# Minibinder mutations against [ribosomal protein bS18]-alanine N-acetyltransferase

The target is [ribosomal protein bS18]-alanine N-acetyltransferase from Bacillota.

Target sequence: MNVRPWRYEDLNEIASLESECFSQDPWNVRMLAESFLSPHFVGVLLEEDGVVTAYGGIGVVEDEAELQLIATAEMYRRCGRGKLVLARLEEEAKKRGAKKMFLEVRVSNSSALMMYLRAGFRGIYTRPRYYRDGEDALVMKKELA

Starting minibinder: NIGYFMKMAFREIENASEEEIKQLKEVLEMLEEEYAKSEGDQAEYLRFKIKNIKKLLRKLENR

Backbone model:
Amino acid sequence: MNVRPWRYEDLNEIASLESECFSQDPWNVRMLAESFLSPHFVGVLLEEDGVVTAYGGIGVVEDEAELQLIATAEMYRRCGRGKLVLARLEEEAKKRGAKKMFLEVRVSNSSALMMYLRAGFRGIYTRPRYYRDGEDALVMKKELA
Amino acid sequence: NIGYFMKMAFREIENASEEEIKQLKEVLEMLEEEYAKSEGDQAEYLRFKIKNIKKLLRKLENR
């Protein structure tokens, strides 16, 4: 198992996984490329036997970070892979001077919510109709050091 | 789609349509109204989002 930065060559594989993982609002390859090229964005992925099994990305500006996306390939879920990616993203945020990290999560996504709670995030408020299908987001925060 | 526009600030976007710029401005106005009524962690989060959307709009309008 190897957690490493995204490369430009990974973007098509990540886009394919995004489509498999999310029936609504998957990031397309254009959005991934725009993020990858941004000086504020950091993407990492977990590679096992040449296959991307989990991935994620953050944005960092000054002392604040935001989790932009995170996913585990469907066949590899429930084995702590999302936790490994999240932990690496927190390390990357700290290296860049972030003191806190925010995220948004679908209120219905119980498994992601539990992972974030166990990682030390706490809910701060609910944003109505955040997602395209009209679902609310829970906004969460973690102090990073 | 509020979430889409709230996350645009971390993307390397060179150009946006008139409609996208209009929607970014509408989201910004909504967030500023919420920010005026907010405190604590919510205010901190909203200020972060507002700052990043304003930076994006300046870039897009200055081309």
């Amino acid at each position: 198992m190897n957690v490493r930065p995204w490369r430009y060559e990974d973007l098509n594989e990540i886009a394919s996984l995004e489509s498999e993982c999310f029936s609504q609002d998957p990031w397309n390859v254009r959005m991934l490329a725009e993020s990858f090229l941004s000086p504020h964005f950091v993407g990492v992925l977990l590679e096992e036997d040449g296959v991307v099994t989990a991935y994620g990305g953050i944005g960092v500006v000054e002392d604040e970070a935001e989790l932009q996306l995170i996913a585990t390939a469907e066949m590899y879920r429930r084995c702590g892979r999302g936790k490994l990616v999240l932990a690496r993203l927190e390390e990357e945020a700290k290296k860049r001077g972030a003191k806190k990290m925010f995220l948004e999560v679908r209120v219905s996504n119980s498994s992601a919510l539990m992972m974030y709670l166990r990682a030390g995030f706490r809910g701060i408020y609910t944003r109505p109709r955040y997602y395209r299908d009209g679902e609310d987001a829970l906004v969460m925060k973690k102090e990073l050091a | 789609n509020i979430g889409y526009f709230m996350k645009m600030a971390f993307r390397e976007i060179e150009n946006a349509s008139e409609e996208e710029i209009k929607q970014l401005k509408e989201v910004l106005e909504m967030l500023e109204e919420e920010y005026a009524k907010s405190e604590g962690d919510q205010a901190e989060y909203l200020r972060f989002k507002i700052k990043n959307i304003k930076k994006l709009l300046r870039k897009l309008e200055n081309r």

All structures and binding effects here are computational predictions, not experimental measurements.

## Round 1: E12L

Binder loop residue E12 rests against target L37 and S38 and shares a backbone hydrogen bond with target E34. E12L is predicted to bind better and becomes the parent. Leucine keeps the same contacts, so the gain may come from removing a negative charge near target E34.

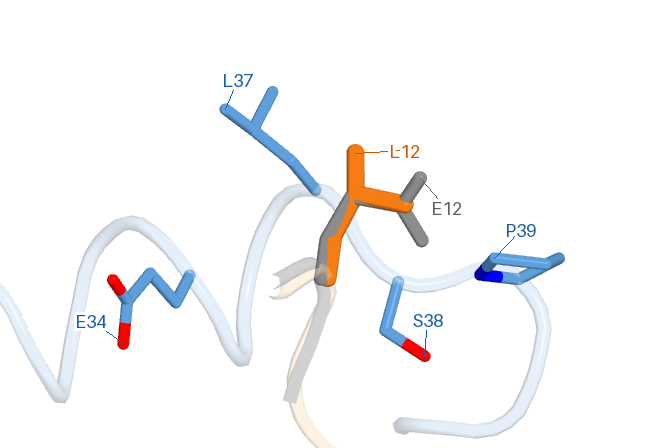
E12L with target E34, L37, S38 and P39, showing the old side chain in gray, the new in orange and target residues in blue. Throughout, dashed lines are the polar contacts of just the one model drawn; the text counts only contacts that most of the models share.

## Round 2: K7F

In binder helix 1, K7 forms salt bridges with target E66 and E104 and hydrogen-bonds to the backbone of target L67. The calculation strongly disfavors K7F. Phenylalanine lies against target Y130, the pose shifts, and binder N1, G3 and Y4 lose contacts. The lysine probably anchors this helix through polar interactions that a phenyl ring cannot make.

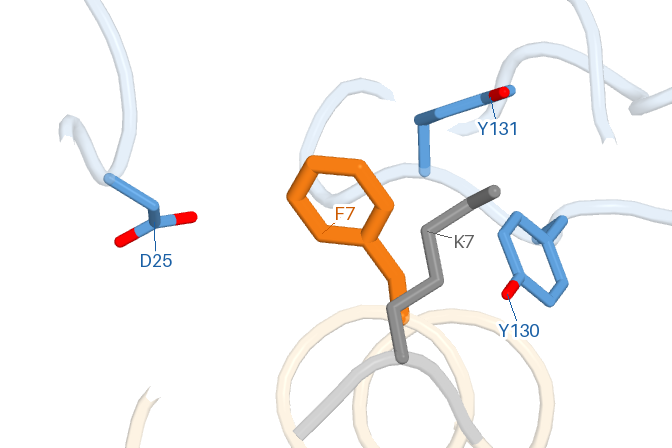
K7F with target D25, Y130 and Y131, the old binder overlaid on the new pose.

## Round 3: L46K

L46, in binder helix 3, only grazes target Y125 and R127. L46K leaves predicted binding about the same and is not kept. Lysine packs against Y125 but brings its positive charge near R127, effects that may cancel.

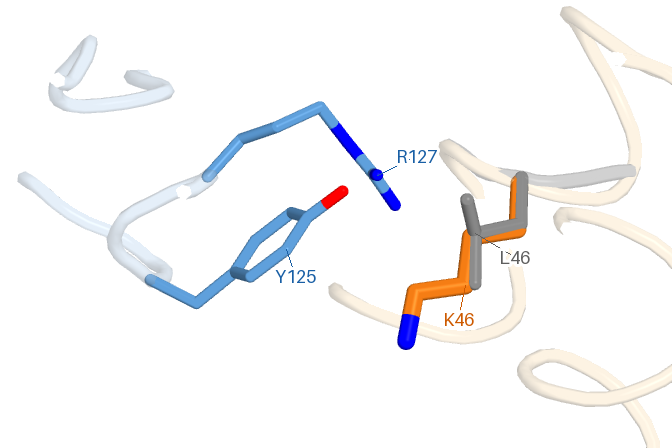
L46K with target Y125 and R127.

## Round 4: Y45L

Y45, in binder helix 3, sits against target F102, E104, Y125 and V139 and hydrogen-bonds to E104. Y45L is predicted to bind far worse. Leucine reaches only F102, and binder N1 and G3 also lose contacts. It seems too small for this site and offers no hydrogen bond.

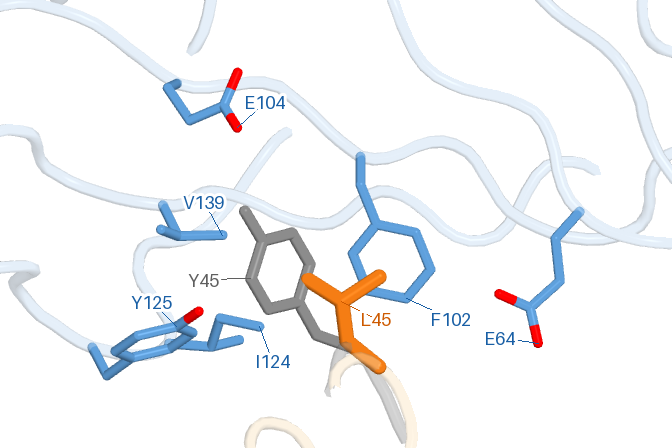
Y45L with target F102, E104, Y125 and V139.

## Round 5: F48K

Binder F48, further along helix 3, packs against target E64, E66 and F102. F48K is strongly disfavored by the calculation. Lysine still touches E64 and gains a salt bridge to target E62 and a hydrogen bond to the backbone of target V61. These apparently cannot replace aromatic packing against F102.

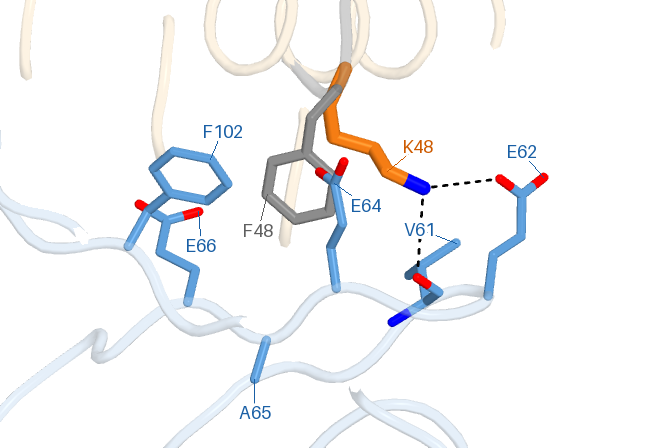
F48K with target V61, E62, E64, E66 and F102.

## Round 6: K49E

K49, in binder helix 3, forms salt bridges with target E66 and E104. With K49E, the design is predicted to bind far worse. No reliable bound arrangement emerges, so the new contacts are unknown, but repulsion from these glutamates is a likely cause.

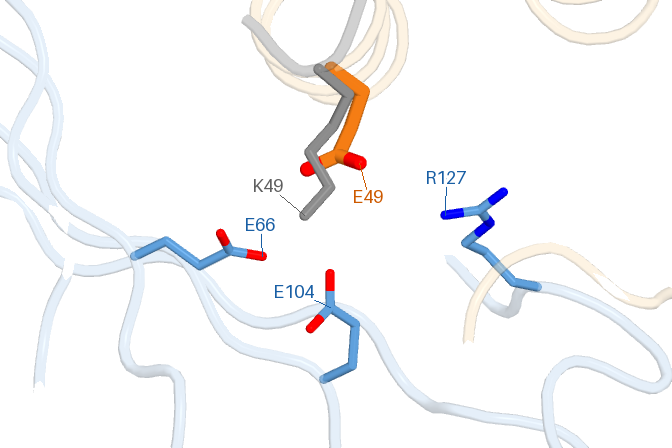
K49E with target E66, E104 and R127.

## Round 7: F48L

F48L replaces the binder ring that meets target E64, E66 and F102 with a smaller aliphatic group. The variant is predicted to bind worse. Leucine touches target V61 and E64 but misses F102, suggesting that hydrophobicity only partly substitutes for the ring's shape and reach.

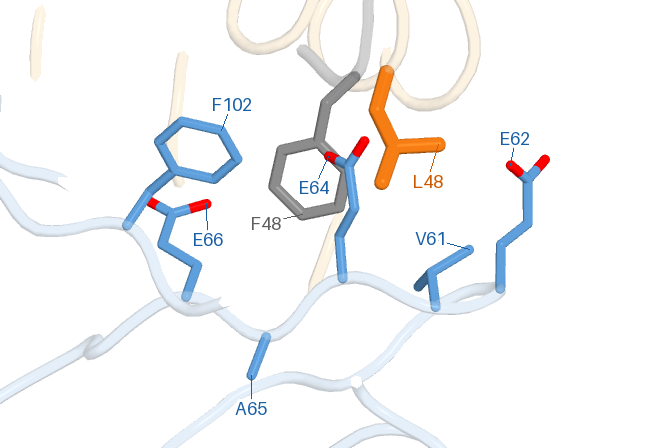
F48L with target V61, E64, E66 and F102.

## Round 8: D41I

In binder helix 3, D41 forms salt bridges with target R122 and K141 and touches target I124. The calculation disfavors D41I by a wide margin. Isoleucine retains only the I124 contact, which suggests that charge pairing is what matters at this basic patch.

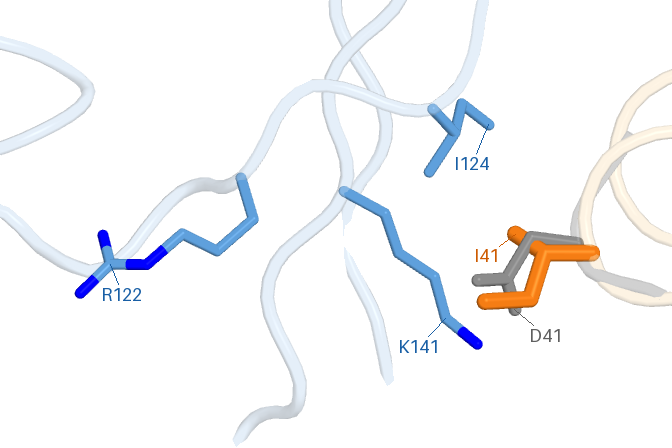
D41I with target R122, I124 and K141.

## Round 9: K51N

K51, in binder helix 3, pairs its charge with target E62 and E64. K51N is neither favored nor disfavored, and the parent stays. Asparagine makes no lasting contact with the target, so these salt bridges seem to add little, perhaps because water competes for them.

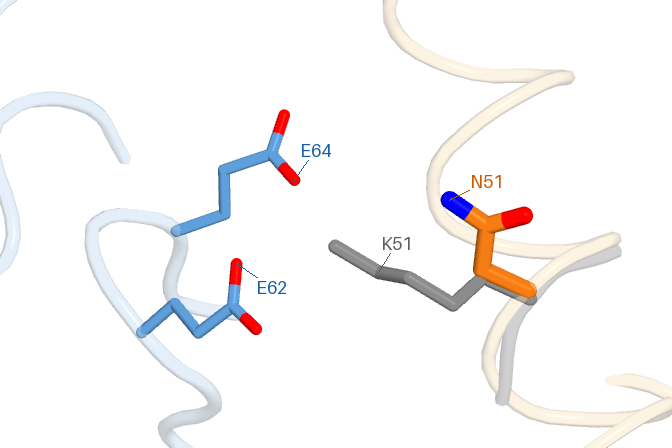
K51N with target E62 and E64.

## Round 10: F48Y

F48Y adds a hydroxyl to the binder ring lying against target E64, E66 and F102. This variant is predicted to bind far worse. Tyrosine still touches the glutamates but loses F102, as lysine and leucine do. Accommodating the hydroxyl may push the ring away from its aromatic partner.

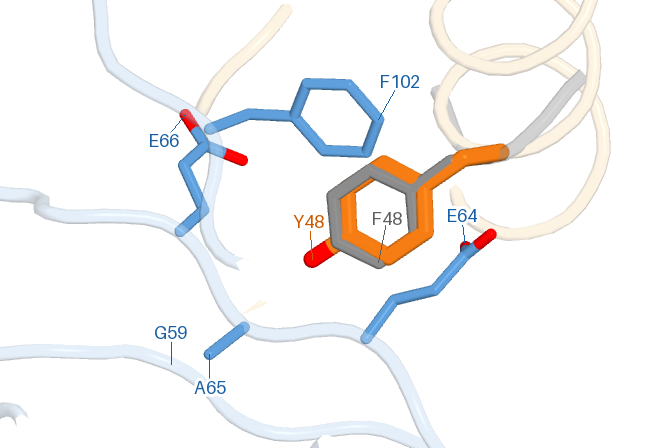
F48Y with target E64, A65, E66 and F102.

## Round 11: Y4H

Y4, in binder helix 1, leans on target M31. Predicted binding is essentially unchanged by Y4H, which is not carried forward. Histidine has no persistent target contact, so the tyrosine's packing appears dispensable.

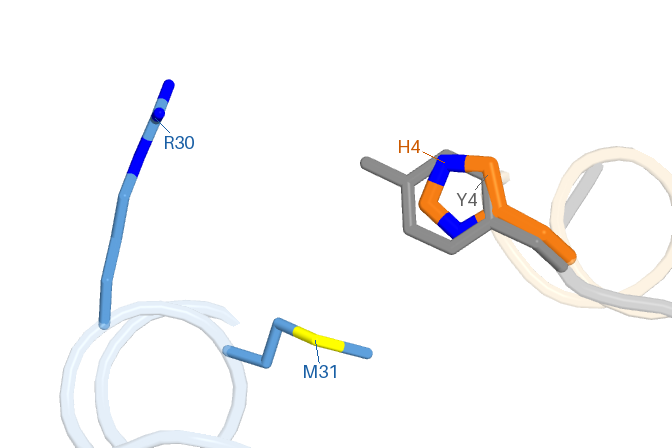
Y4H with target R30 and M31.

## Round 12: M30E

M30, in binder helix 2, makes only glancing contact with target R127. M30E comes out about level with the parent in the calculation and is not kept. Glutamate forms a salt bridge with R127, and binder I2 gains contact with target Y130. The cost of desolvating the charges may offset these gains.

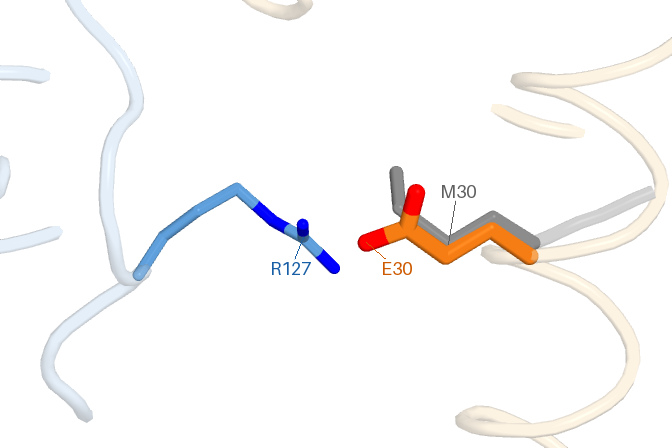
M30E with target R127.

## Round 13: Y45R

Y45R puts a flexible, positive side chain where the binder's tyrosine meets target F102, E104, Y125 and V139. It is heavily disfavored by the calculation, and the binder cannot be placed reliably. Although arginine could in principle pair with E104, it probably fits the hydrophobic part of this site poorly.

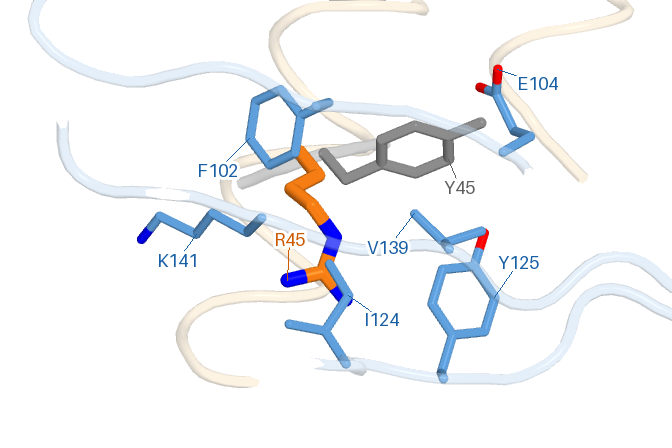
Y45R overlaid on the parent's pose, with target F102, E104, Y125 and V139.

## Round 14: L12N

The parent's loop residue L12 touches target L37 and S38, with a backbone hydrogen bond to target E34. L12N is predicted to bind about as well, and leucine stays. Asparagine preserves these contacts. Since a polar residue serves equally, the benefit of E12L more likely reflects lost charge than added hydrophobicity.

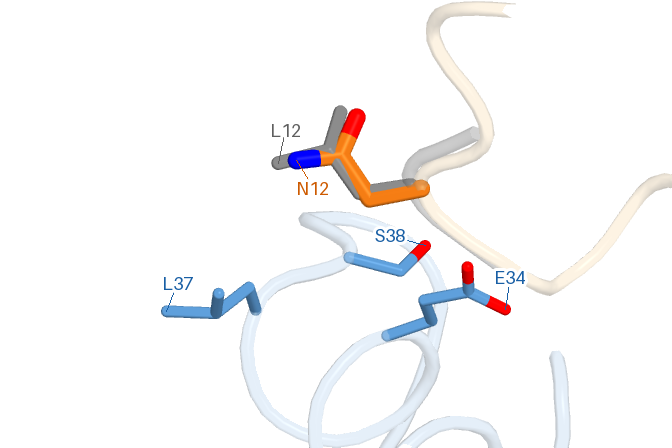
L12N with target E34, L37 and S38.

## Round 15: L31Q

L31, in binder helix 2, just brushes target R127. The calculation disfavors L31Q. Glutamine hydrogen-bonds to R127, but binder K7, F10 and D41 lose contacts with target L67, H40 and K141, respectively. Leucine may help hold the binder's helices in position, though the contacts do not establish this.

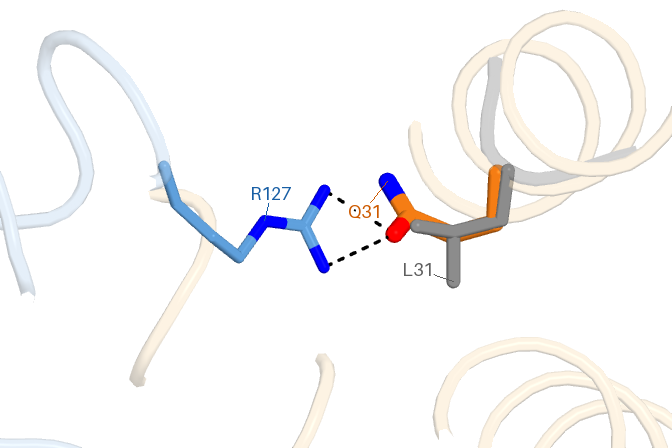
L31Q with target R127.

## Round 16: K49H

K49H replaces the binder lysine that bridges target E66 and E104 with a shorter, mostly neutral side chain. It is predicted to bind better and becomes the parent. Histidine hydrogen-bonds to E66, while binder I2 and F48 gain contacts with target Y130 and A65. Binder M6 loses target R127, and binder F10 loses target H40 and E66. Histidine may offer E66 a polar partner at a lower desolvation cost, but these mixed changes leave the cause uncertain.

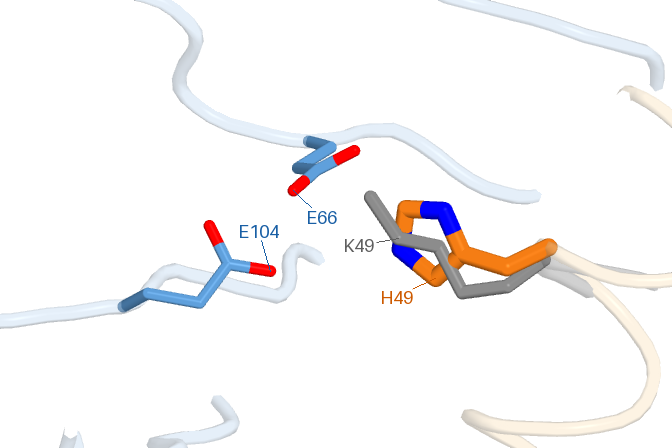
K49H with target E66 and E104.

## The design with E12L and K49H

The best design carries E12L and K49H. It is predicted to bind far better than the starting minibinder, and its interface is modelled with confidence.

Final sequence: NIGYFMKMAFRLIENASEEEIKQLKEVLEMLEEEYAKSEGDQAEYLRFHIKNIKKLLRKLENR

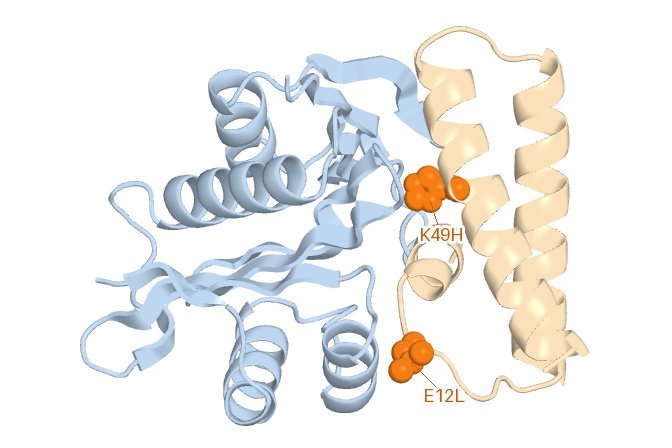
The final complex, with the target in pale blue, the binder in pale orange and the E12L and K49H side chains as orange spheres.

## What this target wants from a binder

The predictions favor an aromatic center on binder helix 3. Tyrosine at 45 spans target F102, Y125 and V139 while hydrogen-bonding to target E104, and phenylalanine at 48 also meets F102. Every replacement tried at these positions is disfavored, even tyrosine at 48.

Around that center, the calculation favors binder K7 facing target E66 and E104, and binder D41 facing target R122 and K141. The hydrophobic replacements tried there carry large predicted penalties. At binder position 49, histidine is preferred to lysine, and glutamate is strongly disfavored. At position 12, an uncharged leucine or asparagine appears more suitable than glutamate, and at 31 leucine is preferred to glutamine.

Binder positions 4, 30, 46 and 51 each tolerate the mutation tried, without predicted gain. Overall, the predictions argue against placing acids beside the target's glutamates at binder positions 12 and 49, and against trading aromatic packing on target F102 for new polar contacts.